A surface that mixes oily and charged side chains poses a chemical problem: a binder must cover the nonpolar parts without stranding polar groups away from water. The site here, on a STAS/SEC14 domain-containing protein from Alphaproteobacteria, is such a mixture. All structures and binding effects below come from calculation, not experiment.

The target sequence is: MPLHWIIDSRTRLVAVTAEGDFTRTDLEAYLRAVDGGGAVAWRKLFDARHGRPAMGQDDMLAVSVLFRGYHQRGPVGALALVVTDAQAERVSRALGVLASADRSMRIFDDLDKARRWIESVPA

The starting minibinder is: MSDDEKWELFALALIAGSNPLFGALLDLAAGGETLSGERAAKAIKLIKKFLKENKENSKKFFKEEEHAKFDEKEKKEAKEEWKKLVEELK

Predicted complex (target, then binder):
């Protein structure tokens, strides 16, 4: 299972770890679990250092529609995304769009730094 | 598709709903219920062009890994670029 998550109600934190190839179906299952657990507005820690997305253009657009649906329903929590230095260059092009986004989001290459930041964000 | 492109698409999916102008672009590209290959490819091409033109904002964010912030000028410029992308799809 390429995505593993813990929905921790004590800390109001969703912790997600990617290991191996993860697809549109895996992300959809994750999002349904978060929604079913009442955690859409909770802060999130996504450790992608050991994962690899396996999505094409149509998959990206379909997942984007799902995320837009959640944002239209109410607040979506802050995101700490952890990647390796090699992955960060690939992601940095998309992160330029964050200048116009309303979501608090940070990228890290160190899980401990990411956890400290996301835990400092109000639940 | 290269690993670079797969990571770009994943990152775009993560931010898609949080950006109102990207949401408008996505609605236009999707044409309601249909995610056509041609419209999807055009939308992705325009999004990649926008990302390329905003590379310095990406570098600033990356260099300030824990505390990266965009100032109001950078936010305004990004919103204007998104408006241009939406118009190009119409």
């Amino acid at each position: 299972m390429p995505l593993h998550w813990i929905i921790d109600s004590r800390t109001r934190l969703v912790a997600v770890t990617a290991e191996g190839d993860f697809t549109r179906t895996d992300l959809e299952a994750y999002l349904r679990a978060v929604d079913g657990g009442g955690a859409v507005a909770w802060r999130k820690l996504f450790d992608a250092r050991h994962g690899r997305p396996a999505m094409g253009q149509d998959d990206m657009l379909a997942v984007s529609v799902l995320f837009r649906g959640y944002h239209q329903r109410g607040p979506v929590g802050a995101l700490a995304l952890v990647v390796t230095d090699a992955q960060a260059e690939r992601v940095s092009r998309a992160l330029g769009v964050l200048a116009s986004a309303d979501r608090s989001m940070r990228i890290f290459d160190d899980l401990d730094k990411a956890r400290r930041w996301i835990e400092s964000v109000p639940a | 598709m290269s690993d670079d492109e797969k990571w770009e698409l994943f990152a775009l999916a993560l931010i898609a709903g949080s950006n109102p102008l990207f949401g408008a672009l996505l609605d236009l590209a999707a044409g309601g219920e249909t995610l056509s290959g041609e419209r999807a490819a055009k939308a992705i091409k325009l999004i990649k062009k926008f990302l390329k033109e905003n590379k310095e904002n990406s570098k600033k964010f990356f260099k300030e890994e824990e505390h990266a912030k965009f100032d109001e000028k950078e936010k305004k410029e990004a919103k204007e670029e998104w408006k241009k992308l939406v118009e190009e799809l119409k």

This design has no reliably modelled position on the target. Every substitution is in the binder, and each variant is built from, and compared with, the best design so far.

What do W7E, L9E and L26R do? The variant underperforms in silico. Hydrophobic side chains in the first two helices become charged, which may remove useful packing surface, but neither version docks convincingly enough to tell.

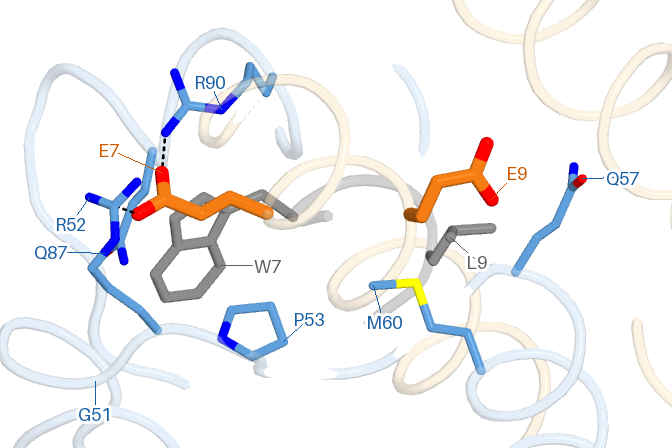
W7E and L9E near target Pro53, Met60 and Arg90, with old side chains gray, new ones orange and target residues blue. Throughout, dashed lines are the polar contacts of just the one model drawn; the discussion ignores those that don't recur across predictions.

How do A13Q, P20N and F50M fare? They rank lower. The substitutions enlarge a small residue, remove a rigid proline and replace an aromatic ring. With the placement still uncertain, contacts offer no explanation.

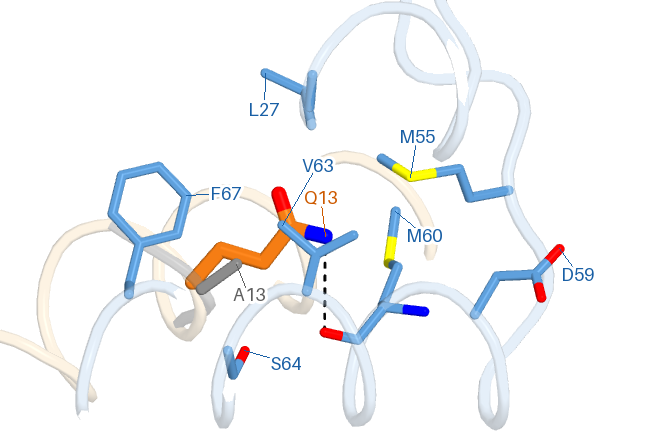
A13Q near target Met60, Ser64 and Phe67.

What about E8Q, F70M and A78S? The score is about level. Removing a charge, making a loop side chain more flexible and adding a hydroxyl leave the binder still without a dependable pose, so the starting design stays.

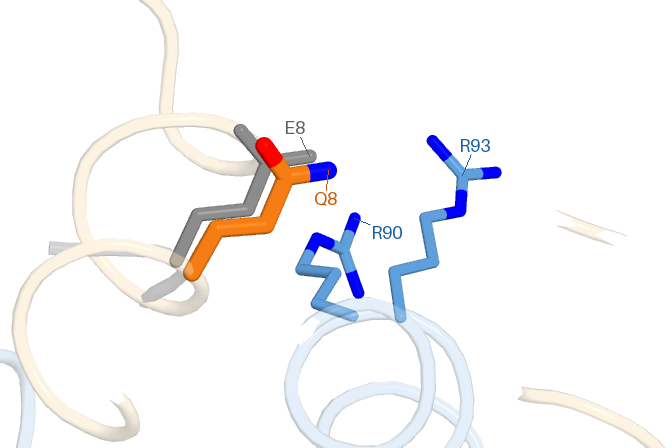
E8Q beside target Arg90 and Arg93.

What follows from K6Q, L21E and H67N? This variant is predicted to boost binding and becomes the best design so far. A defined pose now appears. Binder Gln6, in the first helix, rests on target Pro53 and hydrogen-bonds to the backbone of Ala54 and Met55. A neutral amide suits an exposed loop backbone because it can both donate and accept hydrogen bonds. Binder Glu21 has no lasting contact and Asn67 only grazes target Arg106, so Gln6 is a plausible contributor, though it is not tested alone.

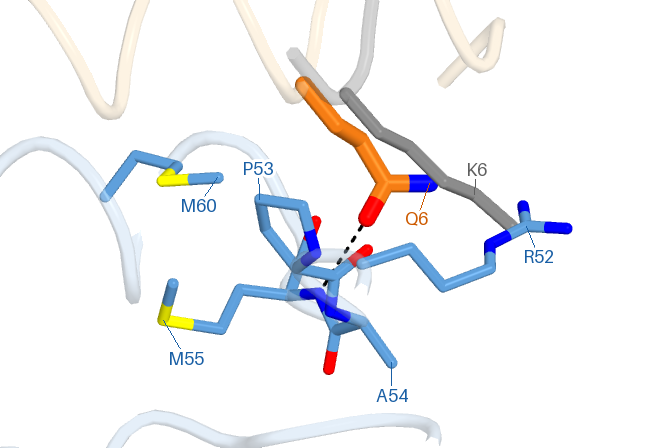
K6Q beside target Pro53, Ala54 and Met55.

How does the first helix take Q6I, L9M and L12M? Predicted binding hardly moves, and the substitutions are not kept. Binder Ile6 still touches target Pro53 but cannot make glutamine's hydrogen bonds. Binder Met9 covers target Met60 as leucine did, while Met12 packs on Ala94 and Val97, which leucine only brushed. Added nonpolar contact may offset the lost bonds.

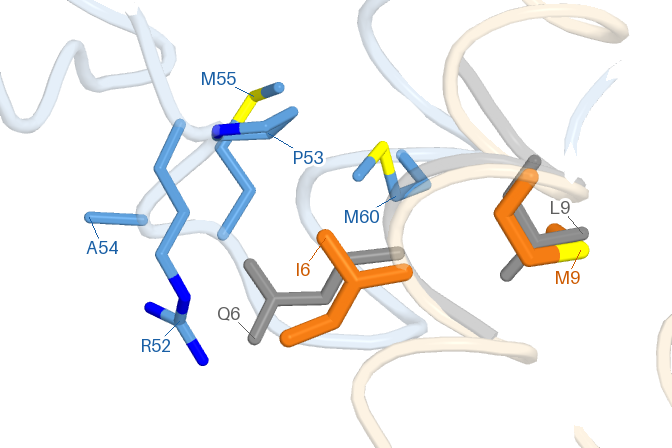
Q6I and L9M near target Pro53 and Met60.

What happens with A16R and I44M? The pair is expected to reduce affinity, and the pose becomes uncertain. Previously, binder Ala16 sat against target Ser64, and Ile44 against Gln57. A long, positive arginine may fit badly in alanine's space, near target Arg68, although the methionine could also be responsible.

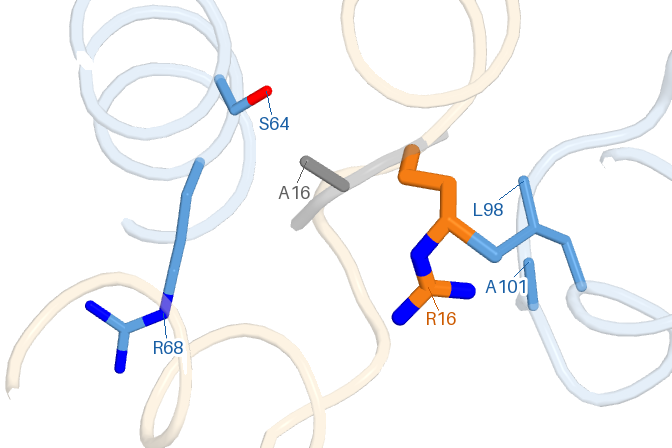
A16R near target Ser64, Arg68 and Leu98.

Where do A24K, N67H and A78N lead? The variant outperforms in silico, and all three carry forward. The restored binder His67 lies against target Leu98 and Ala101, whereas asparagine only skimmed Arg106. In the fourth helix, Asn78 packs on target Ala99 and hydrogen-bonds to Ser100, both of which alanine scarcely reached. Binder Lys24, like the alanine before it, makes little contact with target Arg68. The gain probably comes from engaging the target loop around Ala99, despite some packing lost elsewhere.

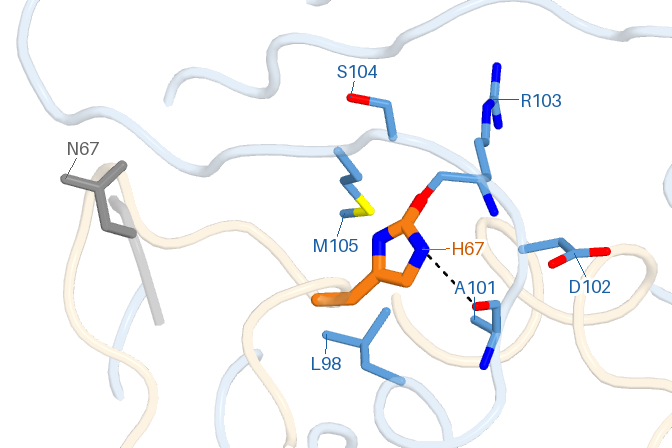
N67H near target Leu98 and Ala101, with the old binder laid onto the new pose.

What is the effect of Q6E, P20D and H67F? The result is inferior by the score and has no trustworthy pose. Glutamate lacks the amide with which binder Gln6 can donate hydrogen bonds to the target backbone. Phenylalanine keeps a ring where His67 met target Leu98 and Ala101, but has no polar atoms in it. Aspartate adds charge where binder Pro20 brushed target Ser100. Any of these could matter.

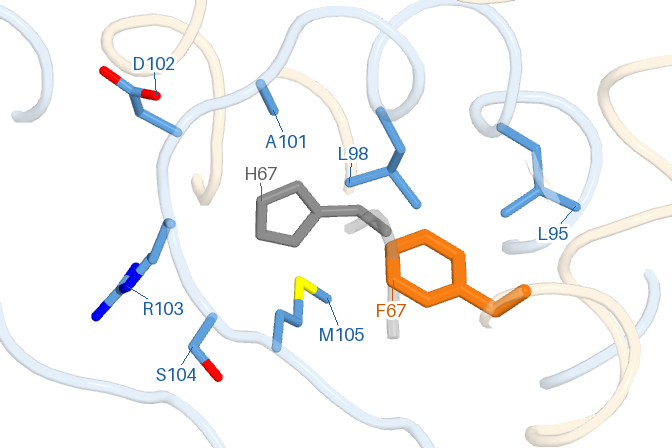
H67F near target Leu98 and Ala101, with the variant laid onto the earlier design's pose.

How do R39K and F50L in the third helix compare? They rank about the same and are left behind. Binder position 39 makes no steady target contact with either basic residue. Binder Leu50 covers target Val97 as phenylalanine did, suggesting that this contact does not need an aromatic ring.

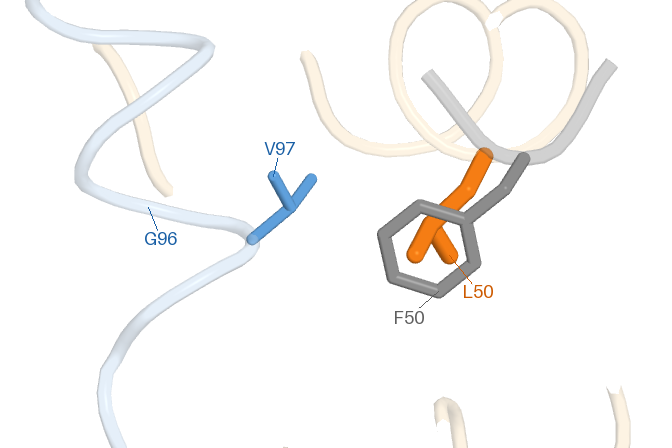
F50L beside target Gly96 and Val97.

What comes of E8V, F10I and S18D? They are predicted to diminish binding sharply, and the docking becomes unreliable. Binder Phe10 had nestled among target Phe22, Leu27, Phe46 and Pro53, a hydrophobic pocket that the shorter isoleucine probably fills poorly. Binder Ser18 had touched target His71, Asp102 and Arg103, with a backbone hydrogen bond to Asp102, so an aspartate there risks repulsion. Valine also removes the acid that binder Glu8 held near target Arg90 and Arg93.

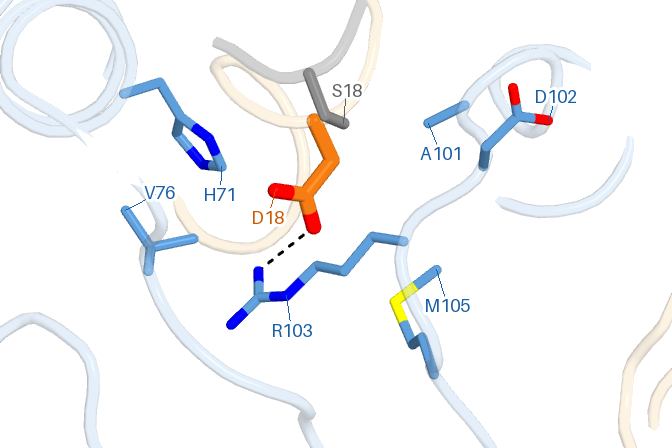
S18D near target His71, Asp102 and Arg103.

And E66Y with E74T? This variant ranks lower. Binder Glu66, in a loop, had formed a salt bridge with target Arg106 and a hydrogen bond to Ser104. Tyrosine gives these up to lie against Ser92 and Ile107. Binder Thr74 loses glutamate's faint contact with target Ala99, and the hydrogen bond from binder Asn78 to target Ser100 also disappears. The new packing seems not to repay the polar losses.

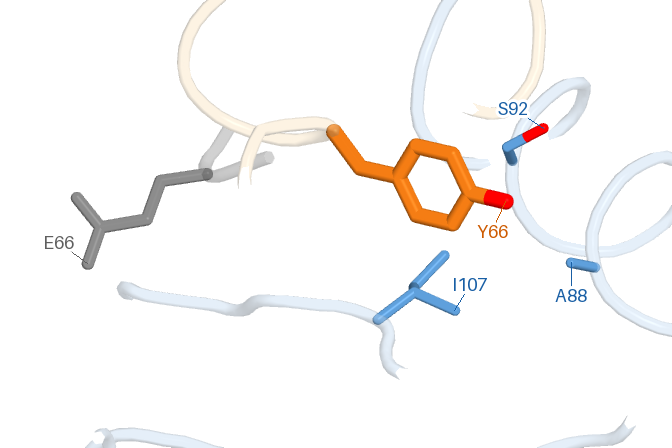
E66Y near target Ser92 and Ile107, with the old binder laid onto the new pose.

What do the loop substitutions T34G and L35I bring? They are expected to enhance affinity and are both kept. Binder position 34 has no stable target contact before or after. Ile35 retains leucine's packing on target Leu61 and Ala62 but loses Val65. Elsewhere, binder Ala29 reaches target Leu61, and binder Glu64 gains a backbone hydrogen bond to target Arg106. Glycine may let the loop settle differently, but the local contacts do not explain the gain.

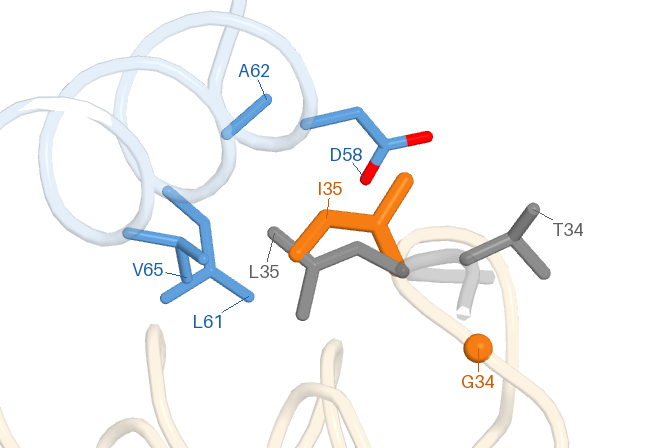
L35I and T34G near target Leu61, Ala62 and Val65.

What results from F22Y, F50L and K52E? The combination is superior by the score and becomes the best design so far. Binder Tyr22, with its added hydroxyl, trades phenylalanine's packing on target Leu98 for a hydrogen bond to Ser64. Binder Glu52 forms a salt bridge with target Arg93, where lysine had no steady partner, and binder Glu8 gains one with Arg90. Leu50 again covers target Val97. Since F50L appeared earlier in a variant that ranked level, the new polar pairings are the likelier cause.

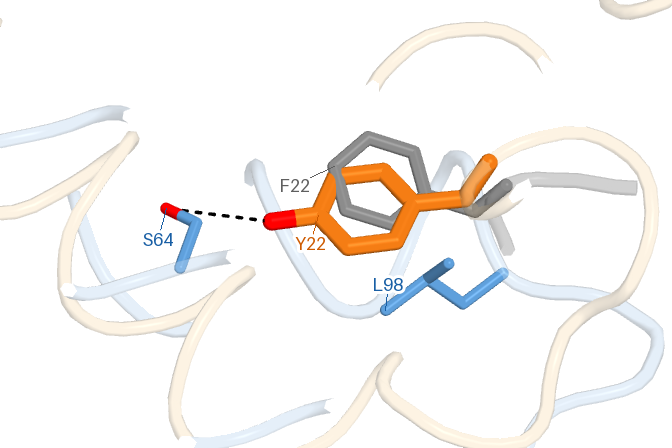
F22Y beside target Ser64 and Leu98.

How does the design respond to S18E and E65N? It underperforms in silico. Binder Glu18 packs on target His71, which serine now only grazed, but binder Asn65 loses glutamate's light contact with the target strand around Arg106. Packing by binder Leu14, Leu26 and Trp82 also thins. Both variants with an acid at position 18 fare worse, perhaps because target Asp102 is close, though neither isolates that substitution.

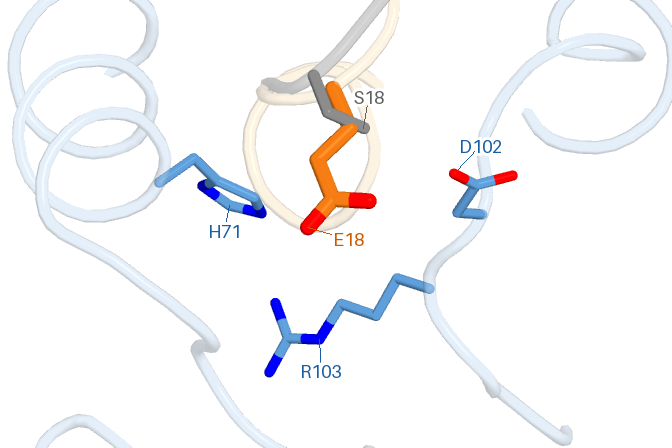
S18E near target His71, Asp102 and Arg103.

What do F10E, N19E and F70D do together? The variant ranks far lower, with no credible pose. Binder Phe10 had occupied the pocket of target Phe22, Leu27, Phe46, Pro53 and Met60, and Phe70 had covered Gly96 and Ala99. Burying carboxylates in such places would cost them their water without supplying a countercharge, a likely reason for the drop. Binder Asn19, which hydrogen-bonded to target Ser100, is replaced too.

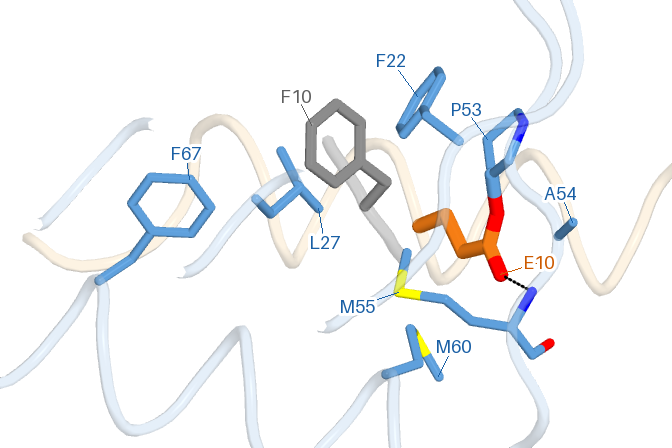
F10E among target Phe22, Leu27, Pro53 and Met60.

What is the outcome of Q6A, E66R and W82N? A large loss of affinity is predicted. Binder Ala6 keeps only its contact with target Pro53, losing glutamine's backbone hydrogen bonds and wider packing. Binder Arg66 exchanges the salt bridge to target Arg106 for one to Asp85, and also contacts Ile107. Binder Asn82 merely brushes target Ser100, whereas tryptophan packed on Val97 and hydrogen-bonded to its backbone. The bridge from binder Glu8 to target Arg90 goes as well, and the losses apparently far outweigh the new contacts.

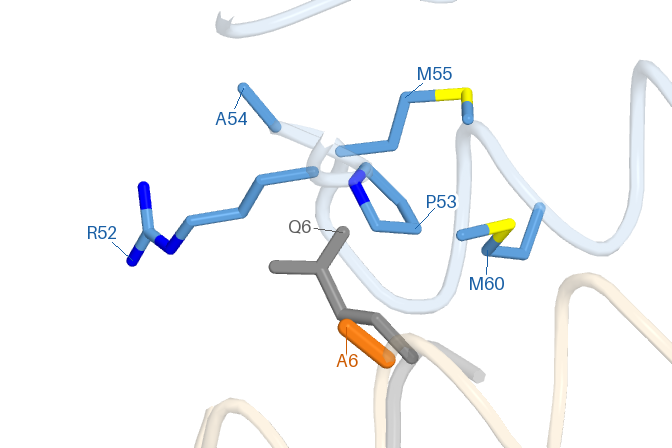
Q6A beside target Pro53, Ala54 and Met55.

The best design overall is the variant that introduces F22Y, F50L and K52E, which also carries K6Q, L21E, A24K, T34G, L35I and A78N. It ranks far above the start and has a confidently predicted interface.

Its sequence is: MSDDEQWELFALALIAGSNPEYGKLLDLAAGGEGISGERAAKAIKLIKKLLEENKENSKKFFKEEEHAKFDEKEKKENKEEWKKLVEELK

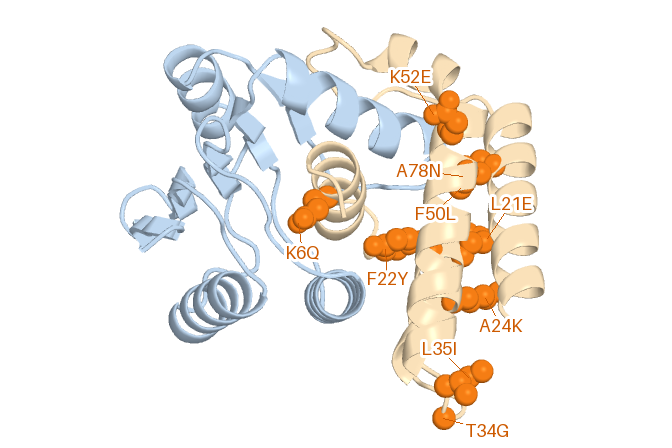
The final complex, with the target pale blue, the binder pale orange and side chains that differ from the start as orange spheres.

The predictions favor a hydrophobic core built on the binder's first helix. Its Phe10 fills the pocket around target Phe22, Leu27 and Phe46, while Trp7, Leu14 and Ile15 extend the packing. Binder Leu50 and Trp82 cover target Val97, and Phe70 lies on Gly96 and Ala99.

Around that core, the models favor matched polar groups. Binder Gln6 bonds to the target backbone from Pro53 to Met55, Tyr22 to Ser64, and His67 and Asn78 to the loop region from Val97 to Ala101. Acids face the target's arginines: Asp3 meets Arg52, Asp4 and Glu8 meet Arg90, Glu8 and Glu52 meet Arg93, and Glu66 meets Arg106.

The predictions disfavor charge in place of the packed hydrophobic residues, smaller side chains at binder positions 10 and 82, arginine at 16, an acid at 18, and loss of the acid at 66. Because substitutions always come in groups, each of these preferences remains an inference.